The target is small ribosomal subunit protein bS6 from a Planctomycetota bacterium.

Target sequence: MADLMPELRGDIEPKPRLYEGMFIVDINRVGTDDRSVKRAVHSLLEKHGAKVLVSTRWAEREFCYPIKKQTRGIYHLVYFECKPEKIAEIKRDCYLSGDILRVMMLRVKRVPDKVALPDGGSLELDKERTTI

Starting minibinder: GRRYRVEIEDIDDPEIAAILDALARAILERQIDDDDDIEPLGVRILPAPAPFVDGDSIVFYFYLRYADDDDDDPDYERFRVTLRRLDDDQ

A model of the two together, with the target as the first chain:
Amino acid sequence: MADLMPELRGDIEPKPRLYEGMFIVDINRVGTDDRSVKRAVHSLLEKHGAKVLVSTRWAEREFCYPIKKQTRGIYHLVYFECKPEKIAEIKRDCYLSGDILRVMMLRVKRVPDKVALPDGGSLELDKERTTI
Amino acid sequence: GRRYRVEIEDIDDPEIAAILDALARAILERQIDDDDDIEPLGVRILPAPAPFVDGDSIVFYFYLRYADDDDDDPDYERFRVTLRRLDDDQ
């Protein structure tokens, strides 16, 4: 069909969608400083063309049972734009990385202005700076 | 018996509350994995990774959607489930 050839230039590719991601970071491999944690998470996302909109520490907590022999980790919250086809690749890279113990990524409608913290407070979300 | 009391914030469906209670206890006791989606009877439940300790409590987050919801317009409800440790005869 002639209509398929012009559309293959990008008009039929899936549009990027907005995702919420919670990354459980191995603090013994990565460290606990914000720059090291962000670098570990953002490199996995940006390798696949994801655009990070918000990136913040949500918590550092003791797990209720060990995960890959770790008893504690950082819960790093990210909102990012990504083509849906890349989500499986990002999850696979997190699994293979060793820096990320667990990850959950959910498609969401919008970036909220704030999120609830595990201690009952709330965290106002700032846009990720482009120069990190 | 169970040594934990369940507390679930902002839930008004007792059948869903009972499911989340049972799932949190099963995850804590390692009977099921918190890394897998769970689909009891038309509800998709996604446990957030790595339930954690908070004092004498264990905190879980679950995301729920009904199976008939539009995949292009996701509408998850998130529930914070707390298993609060009780004395040994509770």

All structures and outcomes here are computational predictions, judged at the binding interface rather than measured.

The first variant changes binder I to L at position 27, P to S at 49 and Y to K at 61. I27 grazes target Y65, P49 rests on target I24, R102 and M104, and Y61 lies against target W58. The variant is far inferior by the score, with no reliable placement on the target. Losing two rings from a largely nonpolar surface may be responsible.

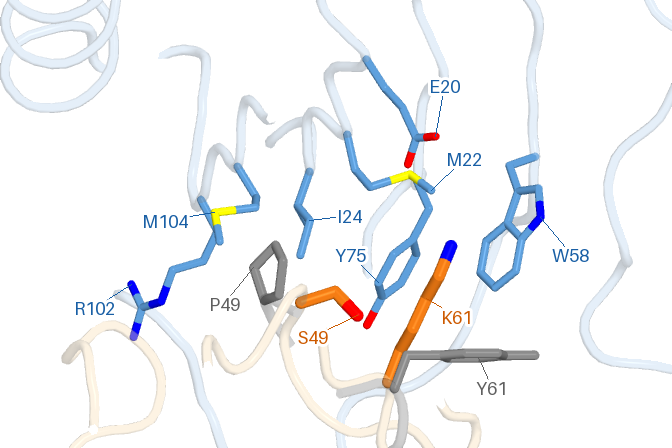
P to S at 49 and Y to K at 61 near target I24, W58 and M104, with old side chains gray, new ones orange and target residues blue. Each close-up shows one of several predicted models, with close polar atoms joined by dashes; the description keeps to bonds found in a majority of the models.

Starting again from the original, we change D to E at position 35, which skims target R102, and P to Y at 49. The score is essentially unchanged, so the parent sequence stays. E35 forms a salt bridge with R102 and Y49 shifts to target M22, W58 and Y75, but lost contacts at binder L28 and A50 may offset this.

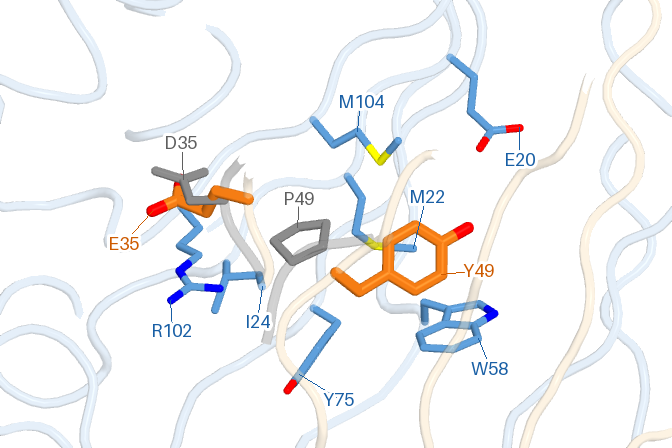
P to Y at 49 and D to E at 35, with target M22, W58, Y75 and R102.

Two strand mutations follow: L to V at position 46, lightly touching target M104 and L106, and I to P at 58, against target C64. This variant is superior by the score and becomes the parent sequence. V46 settles onto both residues, P58 keeps C64, and binder P51 and V53 gain contacts with target Y65 and C64 respectively. The smaller side chains may let the binder seat more closely.

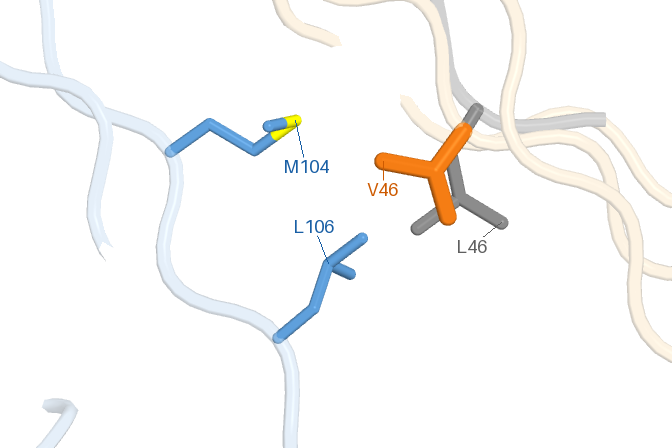
L to V at 46, with target M104 and L106.

Next come F to R at position 52 and V to W at 53. F52 sits among target W58, R61, Y75 and P118, while V53 contacts target C64 and pairs its backbone with E62. By the score the result is far inferior, and no convincing complex is predicted. Charge in an aromatic pocket, or bulk beside the backbone pairing, could explain it.

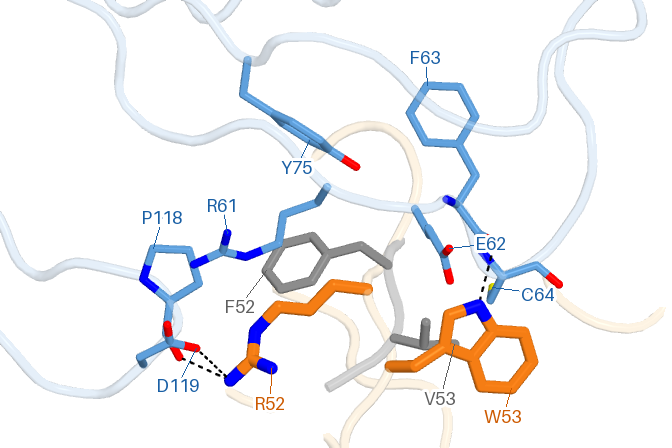
F to R at 52 and V to W at 53, with target R61, E62, C64 and Y75.

Another variant combines P to F at position 51, Y to M at 63 and R to F at 78. On the target, P51 touches Y65 and pairs its backbone with C64, Y63 hydrogen-bonds to E20 and covers M104 and L106, and R78 brushes A116. It proves far inferior, again without a dependable binding position. Losing proline's rigidity or tyrosine's hydroxyl may matter.

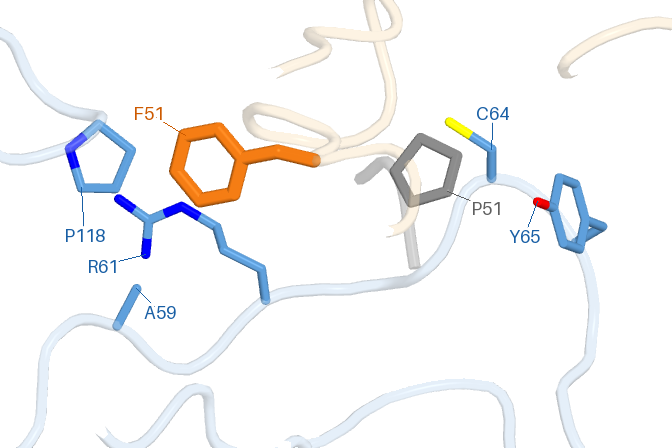
P to F at 51, overlaid on the earlier design's pose, with target R61, C64 and Y65.

Both I to G at position 27 and R to Y at 30 replace residues leaning on target Y65. The pair is inferior by the score. G27 hardly reaches Y65, Y30 makes no lasting contact, and binder D34 loses its bonds to target Y65 and R102. Glycine may also loosen the helix.

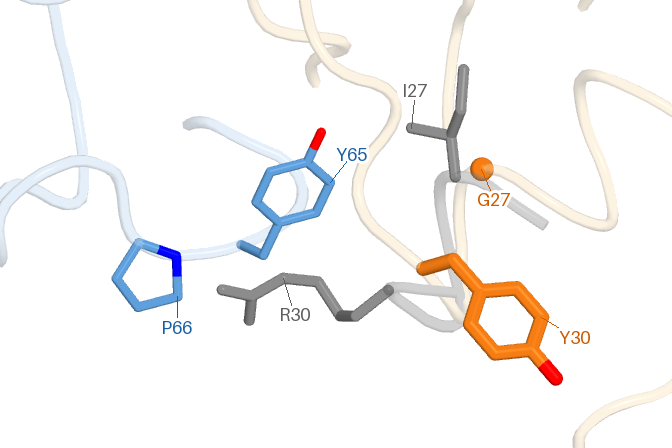
R to Y at 30 and I to G at 27, with target Y65 and P66.

We then try L to Q at position 28, D to L at 34 and A to F at 50. L28 touches target C64, D34 bonds to target Y65 and R102, and A50 nestles against target I24, F63 and Y75. The score rates this far inferior. Q28 and L34 largely disengage, while F50 exchanges F63 for target M22 and M104. Lost polar anchoring and crowding are both plausible causes.

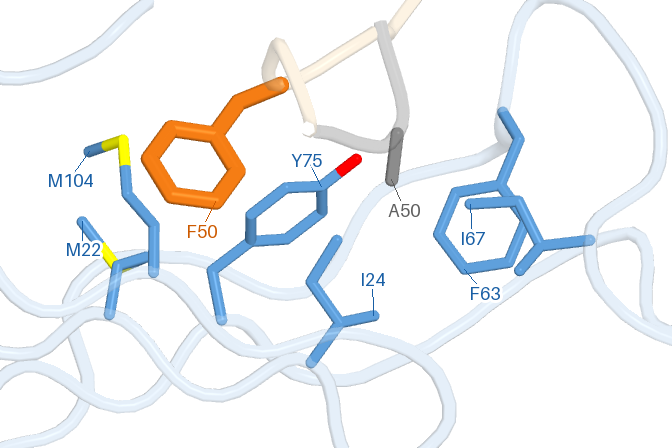
A to F at 50, with target M22, I24, F63, Y75 and M104.

V to A at position 6 and D to P at 37 involve residues with no persistent target contact. The variant is superior by the score, and both are carried forward. Neither new residue engages the target, so contacts do not explain the gain; proline may stiffen its loop.

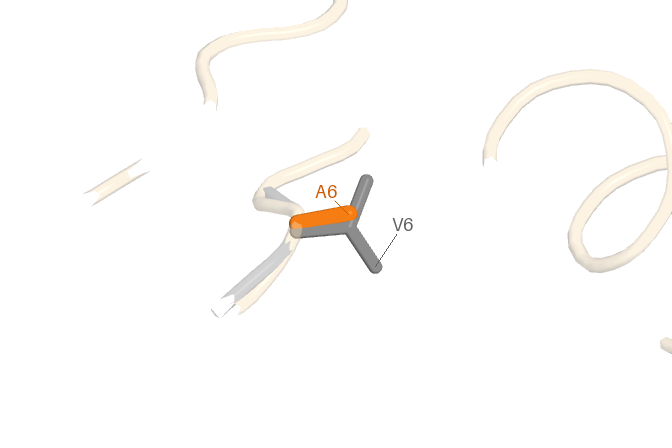
V to A at 6, with no target residue close enough to draw.

The next mutations are I to E at position 27, on target Y65, P to G at 47, skimming target M104, and A to S at 50, in its nonpolar niche. The outcome is far inferior. E27 and S50 hydrogen-bond to target Y65 and R102 respectively, but S50 gives up alanine's packing, and binder R30 and D34 leave Y65. The new bonds apparently cannot compensate, and G47 may add unhelpful flexibility.

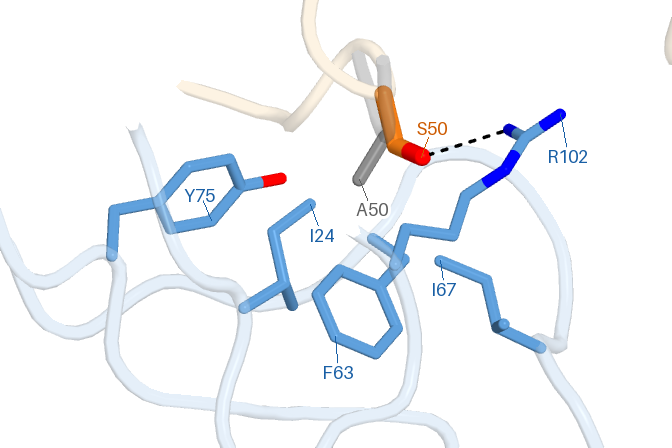
A to S at 50, with target I24, F63, Y75 and R102.

P to M at position 49 replaces the ring on target R102 and M104, while D to Y at 75 replaces a residue grazing target K109. This scores as inferior. M49 moves to target M22, W58 and Y75, and the new tyrosine contacts target R107 through K109. However, binder V46 and A50 lose packing, which may outweigh those additions.

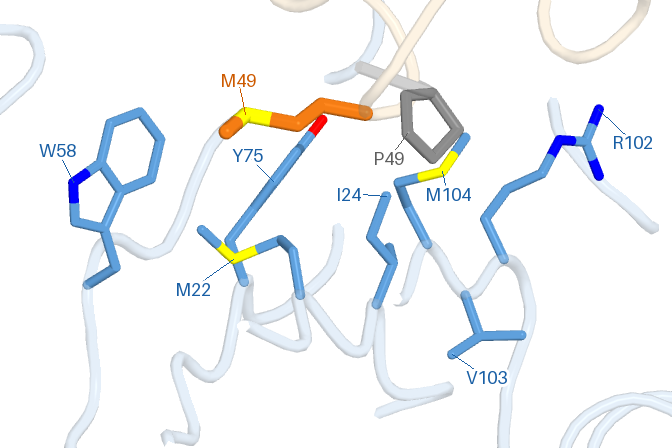
P to M at 49, with target M22, W58, Y75, R102 and M104.

Now A to T at position 50, beside target I24, F63 and Y75, joins Y to R at 63, which bonds to target E20. The variant is far inferior by the score. T50 trades its packing partners for target I67, and R63 makes a salt bridge with E20 but leaves M104. Both sites seem to depend on nonpolar fit.

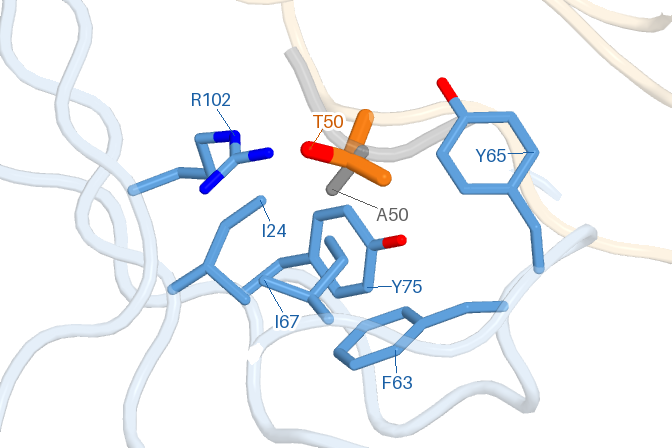
A to T at 50, with target I24, F63, I67 and Y75.

Consider D to Q at position 71, just touching target R107, with Y to F at 76, resting on target L106. The score is inferior. Both keep their contacts, while binder V46 loses L106 and A48 gains target M104. Removing a negative charge near R107 might contribute, but the contacts offer no clear explanation.

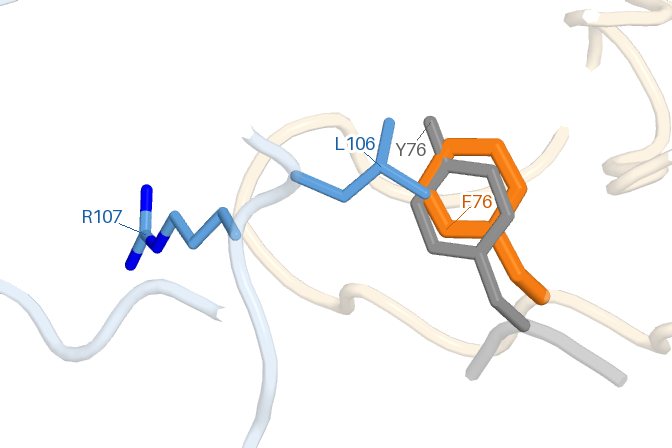
Y to F at 76, with target L106 and R107.

V to I at position 53, against target E62 and C64, comes with R to F at 80, which hydrogen-bonds to the backbone of target P118. Together they are inferior by the score. I53 keeps its backbone pairing but loses packing against E62, and F80 spreads over target W58 and A116 through P118. That coverage may not repay the lost hydrogen bond.

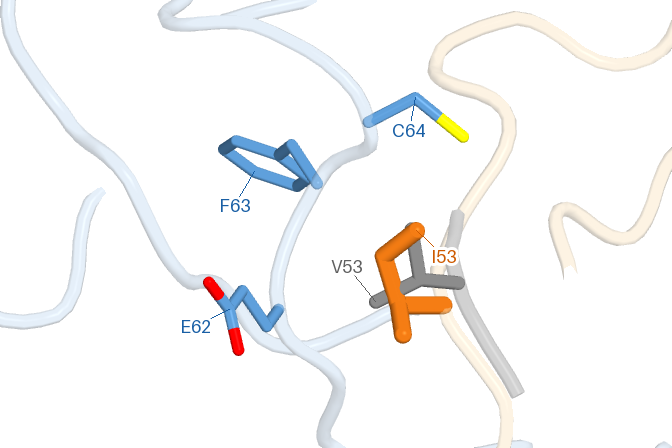
V to I at 53, with target E62, F63 and C64.

P to D at position 37, clear of the target, and V to L at 46, on target L106, restore two starting residues. The reversion is inferior. D37 makes no lasting contact, and L46 touches target M104 instead of L106. This supports the retained pair without separating their contributions.

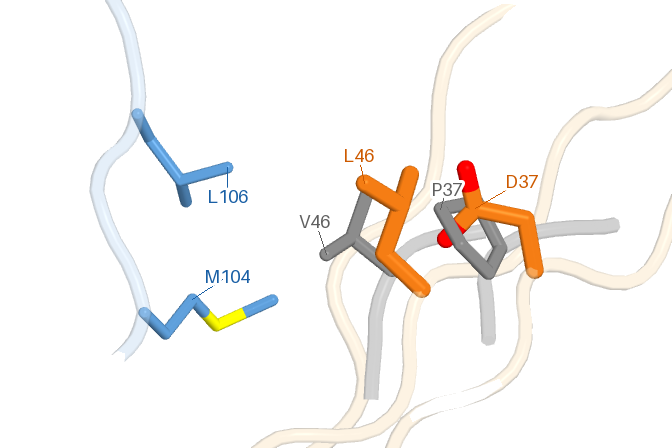
V to L at 46 and P to D at 37, with target M104 and L106.

The following variant has L to D at position 41, A to M at 48 and S to D at 57. Only A48 touches the target, faintly, at M104. Superior by the score, this becomes the parent sequence. M48 reaches target M22 and W58, while both aspartates stay off the interface. Methionine filling that hydrophobic patch is the likeliest explanation, though it is not tested alone.

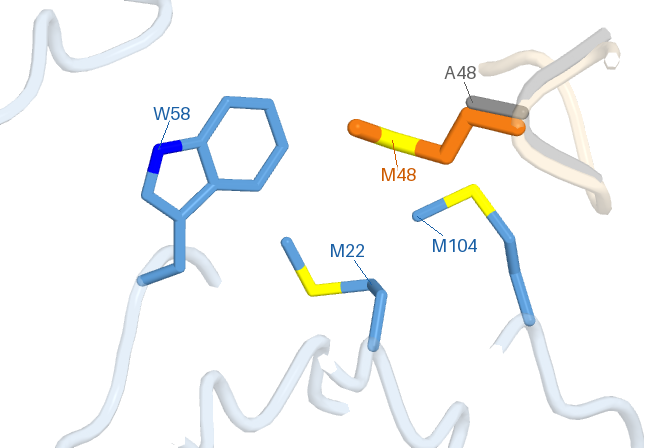
A to M at 48, with target M22, W58 and M104.

D to E at position 36 and I to V at 45 alter residues outside the interface. The score holds about level, and neither is kept. Both conservative replacements remain clear of the target.

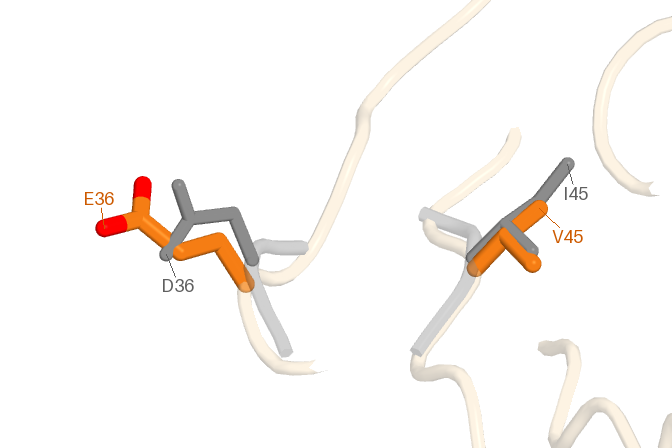
D to E at 36 and I to V at 45, with no target residue close enough to draw.

Of A to R at position 18, D to E at 71 and D to G at 89, only the second affects a contact, a slight one with target R107. The variant is comparable by the score and is not adopted. E71 preserves the charge and that marginal contact, and the others stay disengaged.

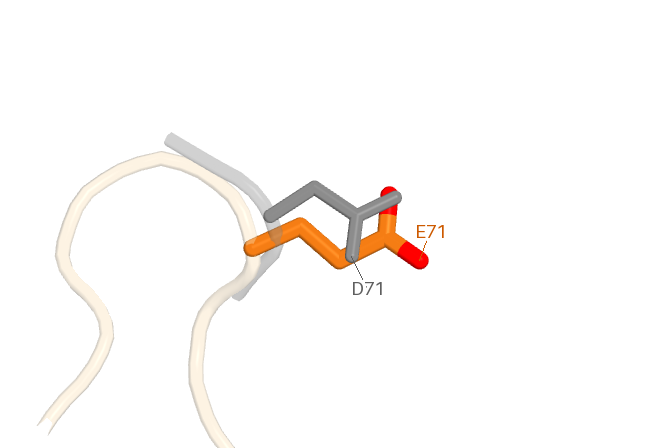
D to E at 71, with no target residue close enough to draw.

I to A at position 27 and R to G at 30, both on target Y65, accompany F to Y at 52, in the pocket beside target W58. The combination is inferior by the score. Y52 retains all of phenylalanine's partners, but A27 and G30 mostly release Y65, and binder D35 loses its salt bridge to target R102. Uncovering Y65 is the more probable cause.

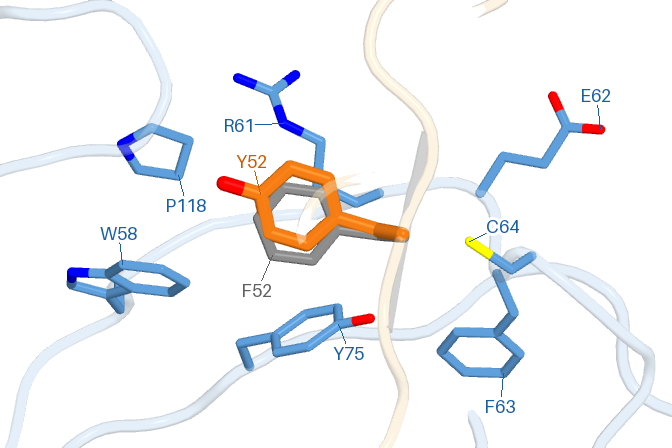
F to Y at 52, with target W58, R61, Y75 and P118.

D to E at position 36, off the interface, is now paired with D to E at 71, grazing target R107. The score scarcely moves, so the parent sequence stands. Contacts are unchanged, suggesting that either acid serves at these positions.

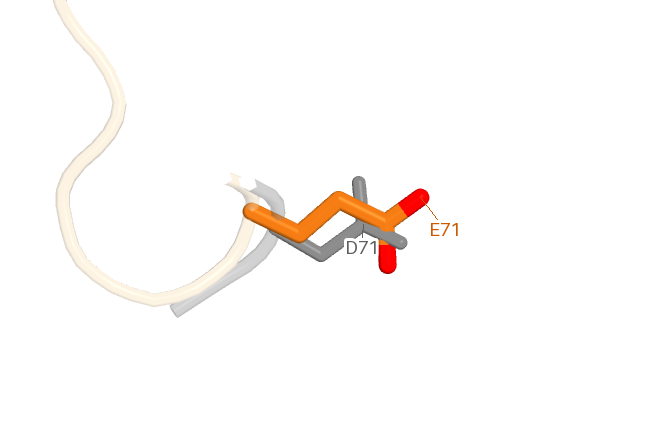
D to E at 71, with no target residue close enough to draw.

The best design carries A6, P37, D41, V46, M48, D57 and P58. It is far superior to the start by the score, and its interface is predicted with confidence.

Final sequence: GRRYRAEIEDIDDPEIAAILDALARAILERQIDDDDPIEPDGVRIVPMPAPFVDGDDPVFYFYLRYADDDDDDPDYERFRVTLRRLDDDQ

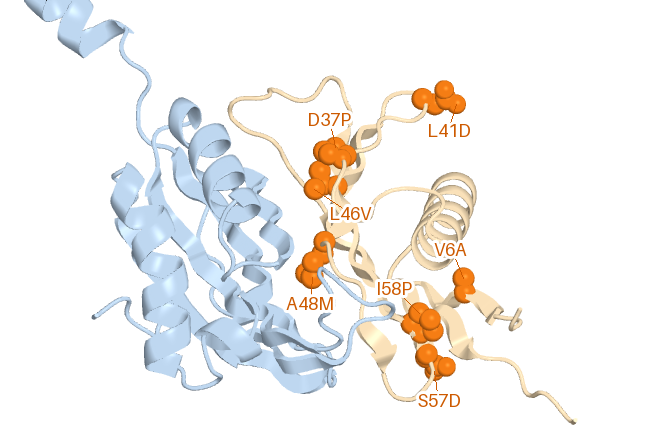
The final complex, with the target pale blue, the binder pale orange and side chains that differ from the start as orange spheres.

The predictions favor a closely fitted nonpolar center: binder V46 on target M104 and L106, M48 reaching target M22 and W58, a small A50 against target I24, F63 and Y75, and aromatic residues at 52 and 61 beside target W58. Binder P51 and V53 pair their backbones with target C64 and E62, while I27, L28, R30 and P58 cover target C64 and Y65.

Around that center, they favor polar anchors: binder D34 and D35 for target R102, D72 for R107, Y63 for E20, and R80 for the P118 backbone. Since the mutations came in groups, individual preferences remain inferences. The predictions argue against larger or polar residues at 50, charged replacements for the aromatics at 52, 61 and 63, and stripping the side chains that cover target Y65.